# A nanobody against 3-hydroxyacyl-[acyl-carrier-protein] dehydratase

The target was an actinomycete 3-hydroxyacyl-[acyl-carrier-protein] dehydratase, or possibly one domain of it.

Target sequence: MNDLSVRAVRAAVNVLVDTDPTAETPGSRTSLHITADEPCFEGHYPGFPILPGVCVIESVHRSALATHPERATVEHRLAAIETARFLQPVYPDDVITVDMSWQRRDGAWRCRAVVGNPRGESARVRLRYEPAESTP

Starting nanobody: QVKLEESGGGLVQAGRSLRLSCAASEHLDDFEIMGWFRQAPGKERESVAVIAVNFDLTSYADSVKGRFTISRDNAKKTLYLQMNSLKPEDTAVYYCAAKDLLTLNDWSWGQGTQVTVSS

Structure prediction before any mutation:
Amino acid sequence: MNDLSVRAVRAAVNVLVDTDPTAETPGSRTSLHITADEPCFEGHYPGFPILPGVCVIESVHRSALATHPERATVEHRLAAIETARFLQPVYPDDVITVDMSWQRRDGAWRCRAVVGNPRGESARVRLRYEPAESTP
Amino acid sequence: QVKLEESGGGLVQAGRSLRLSCAASEHLDDFEIMGWFRQAPGKERESVAVIAVNFDLTSYADSVKGRFTISRDNAKKTLYLQMNSLKPEDTAVYYCAAKDLLTLNDWSWGQGTQVTVSS
Repeated sequence: MNDLSVRAVRAAVNVLVDTDPTAETPGSRTSLHITADEPCFEGHYPGFPILPGVCVIESVHRSALATHPERATVEHRLAAIETARFLQPVYPDDVITVDMSWQRRDGAWRCRAVVGNPRGESARVRLRYEPAESTP
Repeated sequence: QVKLEESGGGLVQAGRSLRLSCAASEHLDDFEIMGWFRQAPGKERESVAVIAVNFDLTSYADSVKGRFTISRDNAKKTLYLQMNSLKPEDTAVYYCAAKDLLTLNDWSWGQGTQVTVSS
């Protein structure tokens, strides 16, 4: 998951609802304005500008890290992309929302994300996070 | 490595039709986008028709709109290009191409199939 193109999403993550880590069912919500000048639109695709699926996942990942229930106590890594389903394209200048629900399970945090835009749901993504085992 | 294998090219009179096929080594749902490209002698390779596989959303070059149709058969792992009302200007090597849903890689390309349209 360390593809350089994954870091090409420059849009700011605007936290709309931050996670309450004490809630029984933690949730969070963000928005991102995907402007037409995002690097990931270069060459993607001839006559057919849509946000690549890996860039949608990067947007979810950045949102998840920004609102991770334990972000204040320990750094977390993306351990797996468990599922990703793409339902509608994301176009240049779309504002997307990322609605996340969090579940702690088997020593890891799982994030179920629904990516939306004014036309409907764009994607559903499930990510698994584990504590980062820092080494020098 | 994805393998793409084109067939269906040949010599055809102007005004007639051909259907190109592209057999893929993987299920088509593994791709984010697939398409047909062409390269005429002395010209750069250009896109002809593309499909965003997950959305069945298509885009065509202006020169082929209304005459060409891209389609797919998931059970056969095959992408098609129906080419109607062919013109001598459509003469080219036609290539099938695909890009993986989560890949780090550029497009995968077939070997190409020649289409020659006689007046």

The site on the target comprised a loop bearing H44, Y45, P46, G47 and F48, a stretch from P52 into a helix at G53 and V54, and a patch running from the strand residue F86 to P89. Residues are numbered sequentially along each chain, without an antibody numbering scheme. All structures and binding effects described here were computed rather than measured.

Each round made one mutation in the template, meaning the best nanobody obtained up to that point.

## The CDR loops at the target's aromatic residues

In round 1, the N54D variant showed poorer predicted binding. N54, in CDR2, had only grazed target F86, and the mutant could not be placed reliably on the target. So marginal a contact did not explain the loss, although the added negative charge may have been unwelcome.

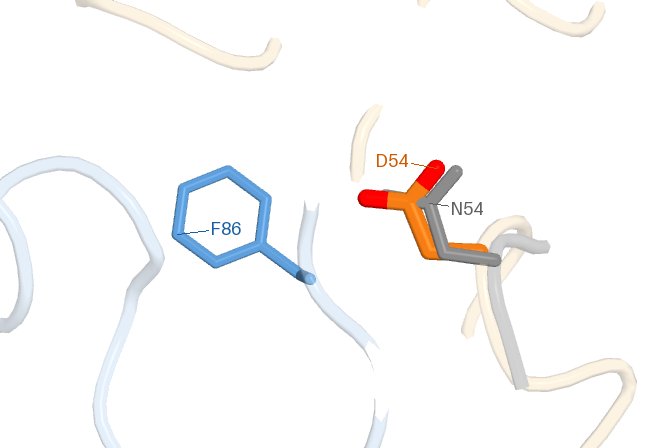
N54D beside target F86, with the old side chain in gray, the new one in orange and the target in blue. The close-ups each come from a single predicted structure, whose polar contacts are dashed; the description keeps to bonds found in a majority of the models.

In round 2, the E32L mutation in CDR1 greatly decreased predicted affinity. The glutamate had hydrogen-bonded to target Y45 and the backbone of G53 while resting against P52. A leucine side chain can accept no hydrogen bonds, which probably explains why no dependable complex emerged.

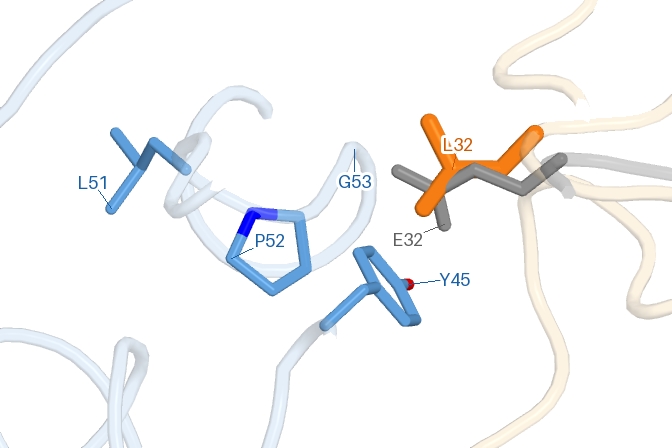
E32L with target Y45, L51, P52 and G53.

With N105Y in round 3, computed binding came out stronger, and the variant became the template. N105, in CDR3, had made no consistent contact, whereas the tyrosine lay against target H44. Nanobody K99 also gained packing against target Y45, and nanobody L104 against H44. The larger ring apparently reached a surface that asparagine could not, and may have helped seat its neighbours.

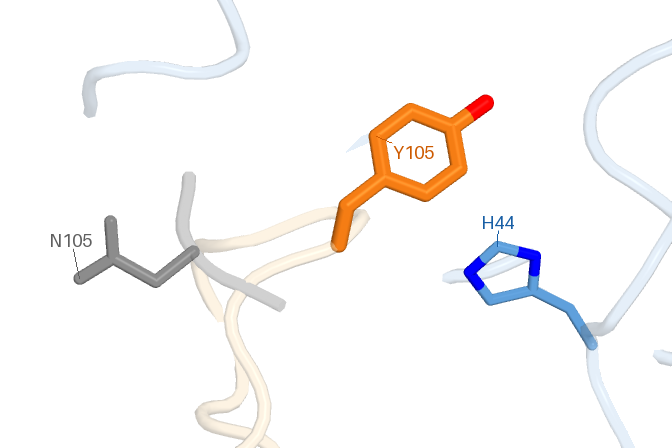
N105Y and target H44, with the earlier nanobody laid onto the new pose.

With W107Y in place in round 4, predicted binding stayed about level, and the template kept its tryptophan. This CDR3 residue had packed against target Y45, while the smaller tyrosine only brushed G43 and Y45. The lighter contact carried no evident cost in this template.

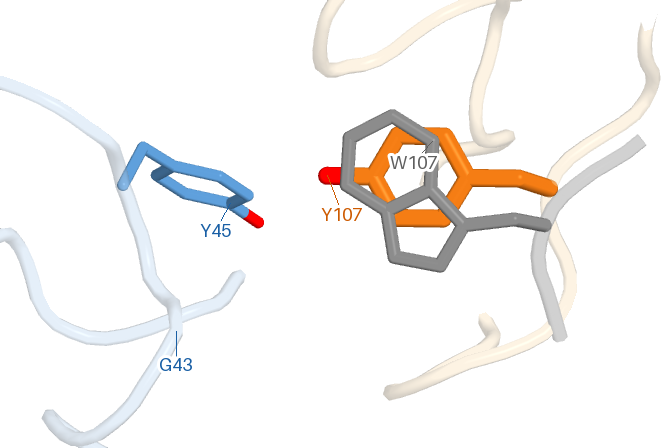
W107Y near target G43 and Y45.

The consequence of K99R in round 5 was a loss of predicted binding. The CDR3 lysine had both hydrogen-bonded to and packed against target Y45. Arginine did the same and added a hydrogen bond to H44, but nanobody L104 lost its backbone hydrogen bond and packing with that histidine, and nanobody I33 lost its packing with target F48. The bulkier guanidinium group seemed to gain its bond at the expense of other residues.

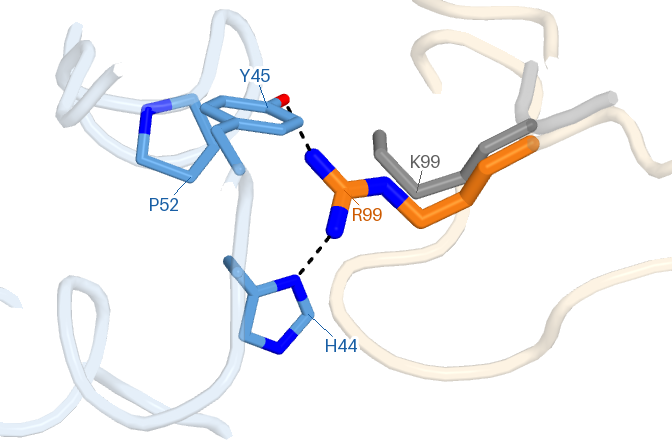
K99R with target H44, Y45 and P52.

## CDR2 and CDR1 across the site

In round 6, the F55M variant showed far poorer predicted binding. The CDR2 phenylalanine had lain against target I50, F86, L87, Q88 and P89, and methionine gave no trustworthy model of the complex. Both residues are hydrophobic, so the patch probably called for the breadth and rigidity of a ring as well.

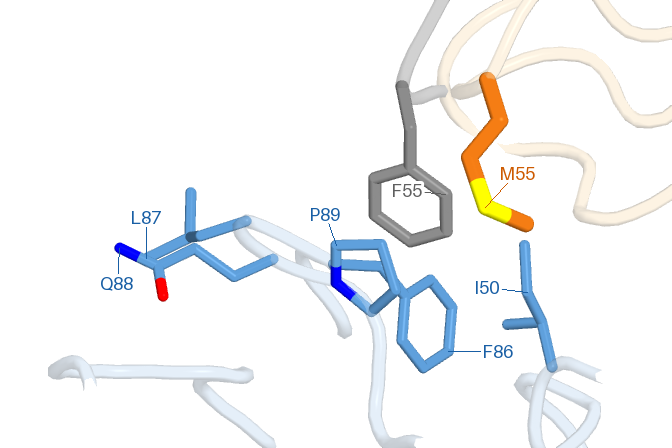
F55M among target I50, F86, L87, Q88 and P89.

In round 7, E32W sharply decreased the nanobody's computed affinity. Glutamate had packed against target Y45 and P52 and hydrogen-bonded to Y45 and the G53 backbone, whereas the mutant's placement was uncertain. Tryptophan, like leucine, could not stand in for the carboxylate as an acceptor, and it may also have been too large.

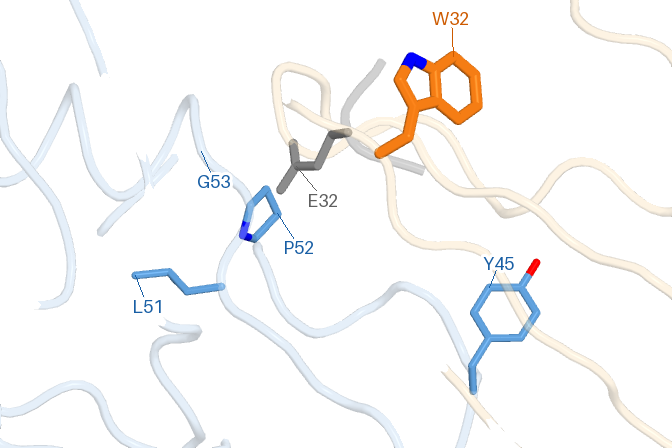
E32W beside target Y45, L51, P52 and G53.

With S59G in round 8, modelled binding came out much weaker than for the template. This CDR2 serine had sat against target G47 and F48, and no reliable arrangement was found without it. Glycine removes the side chain and frees the backbone, and either effect could have unsettled the fit.

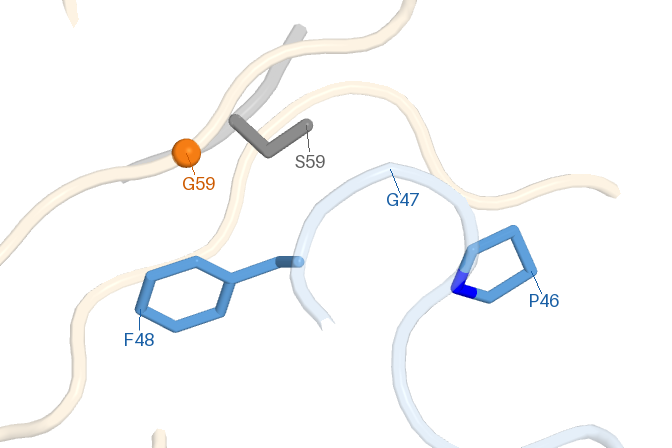
S59G with target P46, G47 and F48.

Round 9 repeated E32L, now alongside Y105, and predicted binding fell steeply. The mutation again removed the group that bonded to target Y45 and G53, and the complex could not be modelled with confidence. The added CDR3 packing evidently did not compensate.

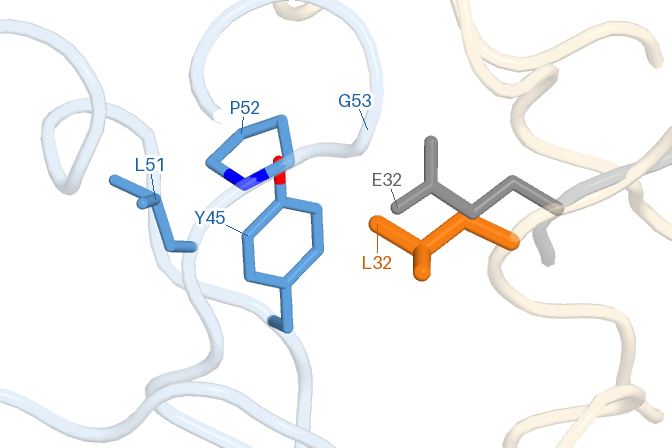
E32L in the Y105 template, near target Y45, L51, P52 and G53.

In round 10, I33V brought a gain in predicted binding and was carried forward. Valine packed against target Y45 and F48, just as the CDR1 isoleucine had, while nanobody L104 lost its packing against target H44. The contacts did not account for the gain, though a side chain shorter by one carbon may have fitted more easily beside the rings.

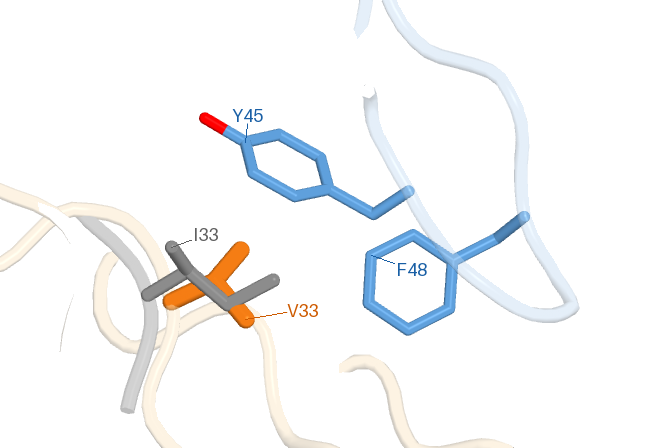
I33V beside target Y45 and F48.

## Around target F86 and V54

In round 11, the N54D variant of the new template showed poorer computed binding. Asparagine and aspartate both skimmed target F86, and nanobody L104 regained its packing against target H44. Nothing in these contacts explained the decline, but the cost of bringing a charge near a nonpolar ring would fit both rounds with this mutation.

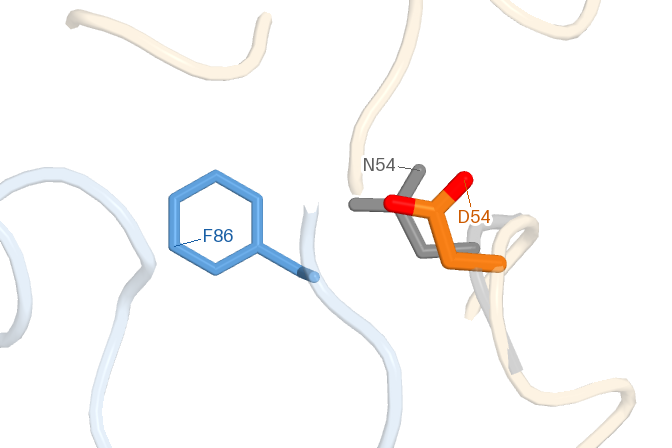
N54D in the V33 template, near target F86.

In round 12, the L104G mutation in CDR3 greatly decreased predicted affinity. Leucine had packed against target P52 and V54, with its backbone hydrogen-bonded to H44. Glycine kept only a faint contact with V54.

Elsewhere, nanobody K99 switched its hydrogen bond from target Y45 to H44, and nanobody L57 came away from target F48. New packing of nanobody V50 against target P46, and of nanobody Y105 against target V54, did not make up the difference. The leucine probably both filled space and held its loop in position.

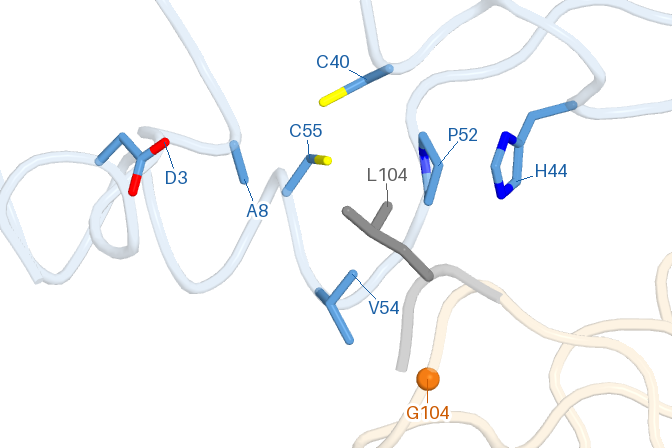
L104G with target residues including C40, H44, P52, V54 and C55.

With L101H in round 13, modelled binding came out stronger, and the mutation joined the template. Histidine preserved the CDR3 leucine's packing against target F86 and added a hydrogen bond between its own backbone and that of target V54, although nanobody V33 lost its packing with target F48. Because the new bond involved only main-chain atoms, the side chain presumably helped indirectly, by favoring a suitable loop conformation.

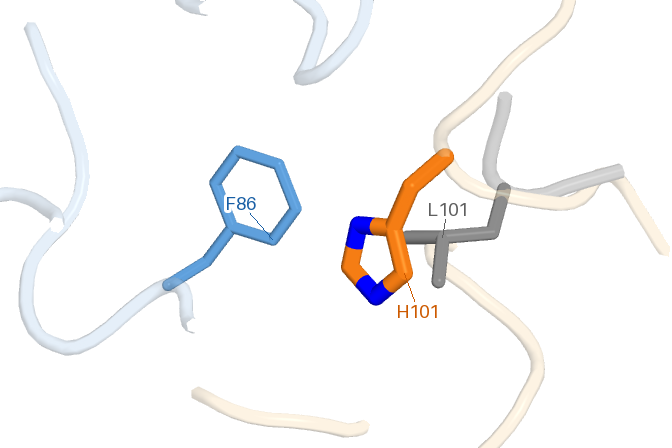
L101H beside target F86.

## CDR3 and CDR1 between the target's Y45 loop and helix

With W107Y in place in round 14, predicted binding fell. As in round 4, tryptophan's packing against target Y45 gave way to a glancing contact. The template had since acquired V33 and H101, so the value of the larger ring seemed to depend on its surroundings, though the contacts did not reveal how.

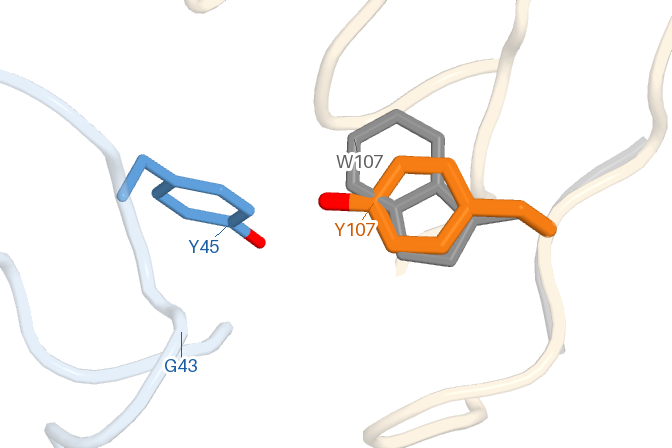
W107Y in the H101 template, with target G43 and Y45.

The consequence of L102N in round 15 was a loss of computed affinity. This CDR3 leucine had lightly touched target N2, D3, V54, I57 and I81, whereas asparagine grazed only M1 and V54. Even loose cover over nonpolar side chains may have been useful, and a polar amide would supply it poorly.

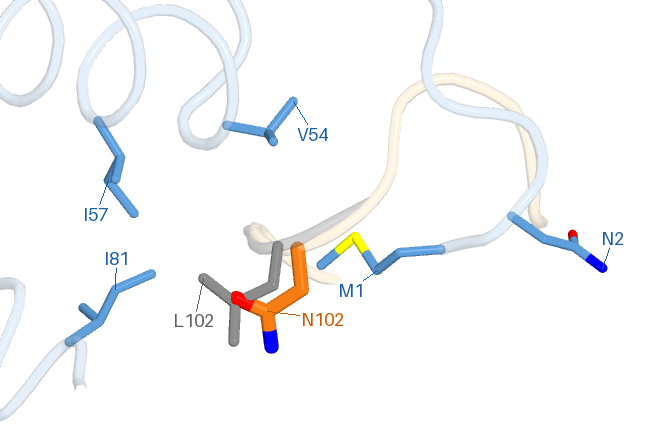
L102N among target M1, N2, V54, I57 and I81.

In round 16, the L104V variant showed much poorer predicted binding. Valine retained the backbone hydrogen bond to target H44 and the packing against V54, but lost leucine's packing against H44 and P52. Nanobody K99 gained packing against H44. Taken with the glycine result, this suggested that the position needed leucine's reach and shape, and that the backbone bond was not enough.

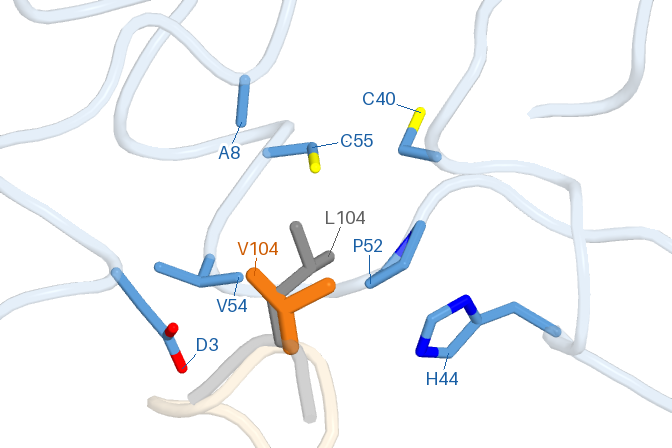
L104V with target residues including C40, H44, P52, V54 and C55.

In round 17, E32L once more decreased predicted affinity by a wide margin. The template's glutamate still bonded to target Y45 and the G53 backbone and lay against Y45 and P52, while the mutant had no well-defined position. Improvements elsewhere had apparently not made this polar anchor dispensable.

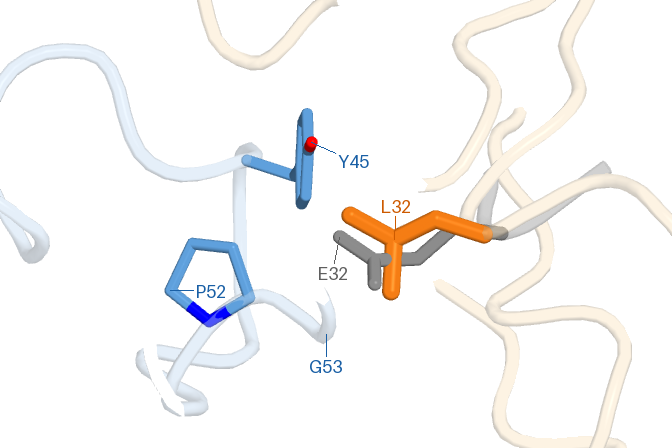
E32L in the H101 template, beside target Y45, P52 and G53.

With K99R in round 18, computed binding came out far weaker than for the template. Arginine kept the packing against target Y45 but hydrogen-bonded to H44 instead of Y45. Loss of the Y45 bond could not be the whole explanation, because that bond had survived in round 5. In both rounds arginine engaged H44, which suggested that its larger head group fitted this junction less well than lysine's amine.

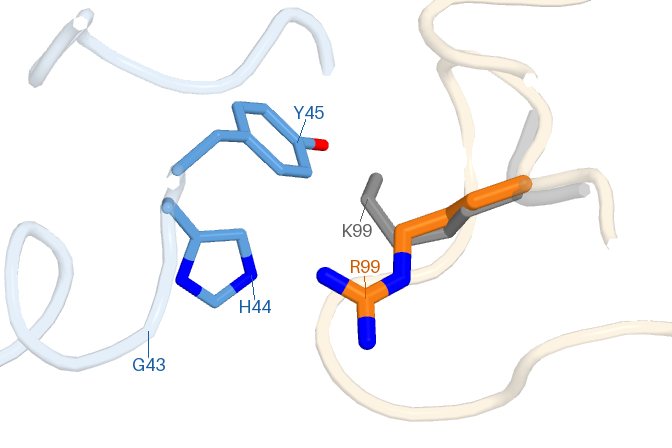
K99R in the H101 template, with target G43, H44 and Y45.

## The assembled interface

The best design was the template from round 13, carrying I33V, L101H and N105Y. It was predicted to bind far better than the starting nanobody, and its interface was modelled with confidence.

Final nanobody: QVKLEESGGGLVQAGRSLRLSCAASEHLDDFEVMGWFRQAPGKERESVAVIAVNFDLTSYADSVKGRFTISRDNAKKTLYLQMNSLKPEDTAVYYCAAKDHLTLYDWSWGQGTQVTVSS

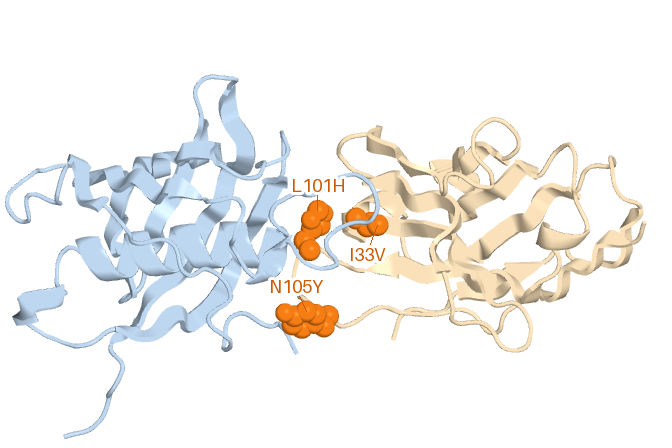
The whole final complex, with the target in pale blue, the nanobody in pale orange and the side chains changed by I33V, L101H and N105Y as orange spheres.

The predictions favored a binder that surrounded target Y45, with glutamate at position 32 and lysine at 99 supplying hydrogen bonds, and a compact valine at 33 and a broad tryptophan at 107 supplying packing. Around target H44, P52 and V54, they favored leucine at 104, with tyrosine at 105 against the histidine. The target's F86 patch was best served by phenylalanine at 55 and by histidine at 101, whose backbone also bonded to target V54.

Serine was preferred to glycine at binder position 59, where it lay against target G47 and F48 and bonded to the P46 backbone. Binder S47, V50, A52 and L57 completed the packing on that loop, although none was varied.

The changes most strongly disfavored by the predictions were a hydrophobic replacement for binder E32, loss of the ring at 55, glycine at 59, a shorter side chain at 104 and arginine at 99. Aspartate at 54, asparagine at 102 and, in the final template, tyrosine at 107 carried smaller predicted costs but were also best avoided.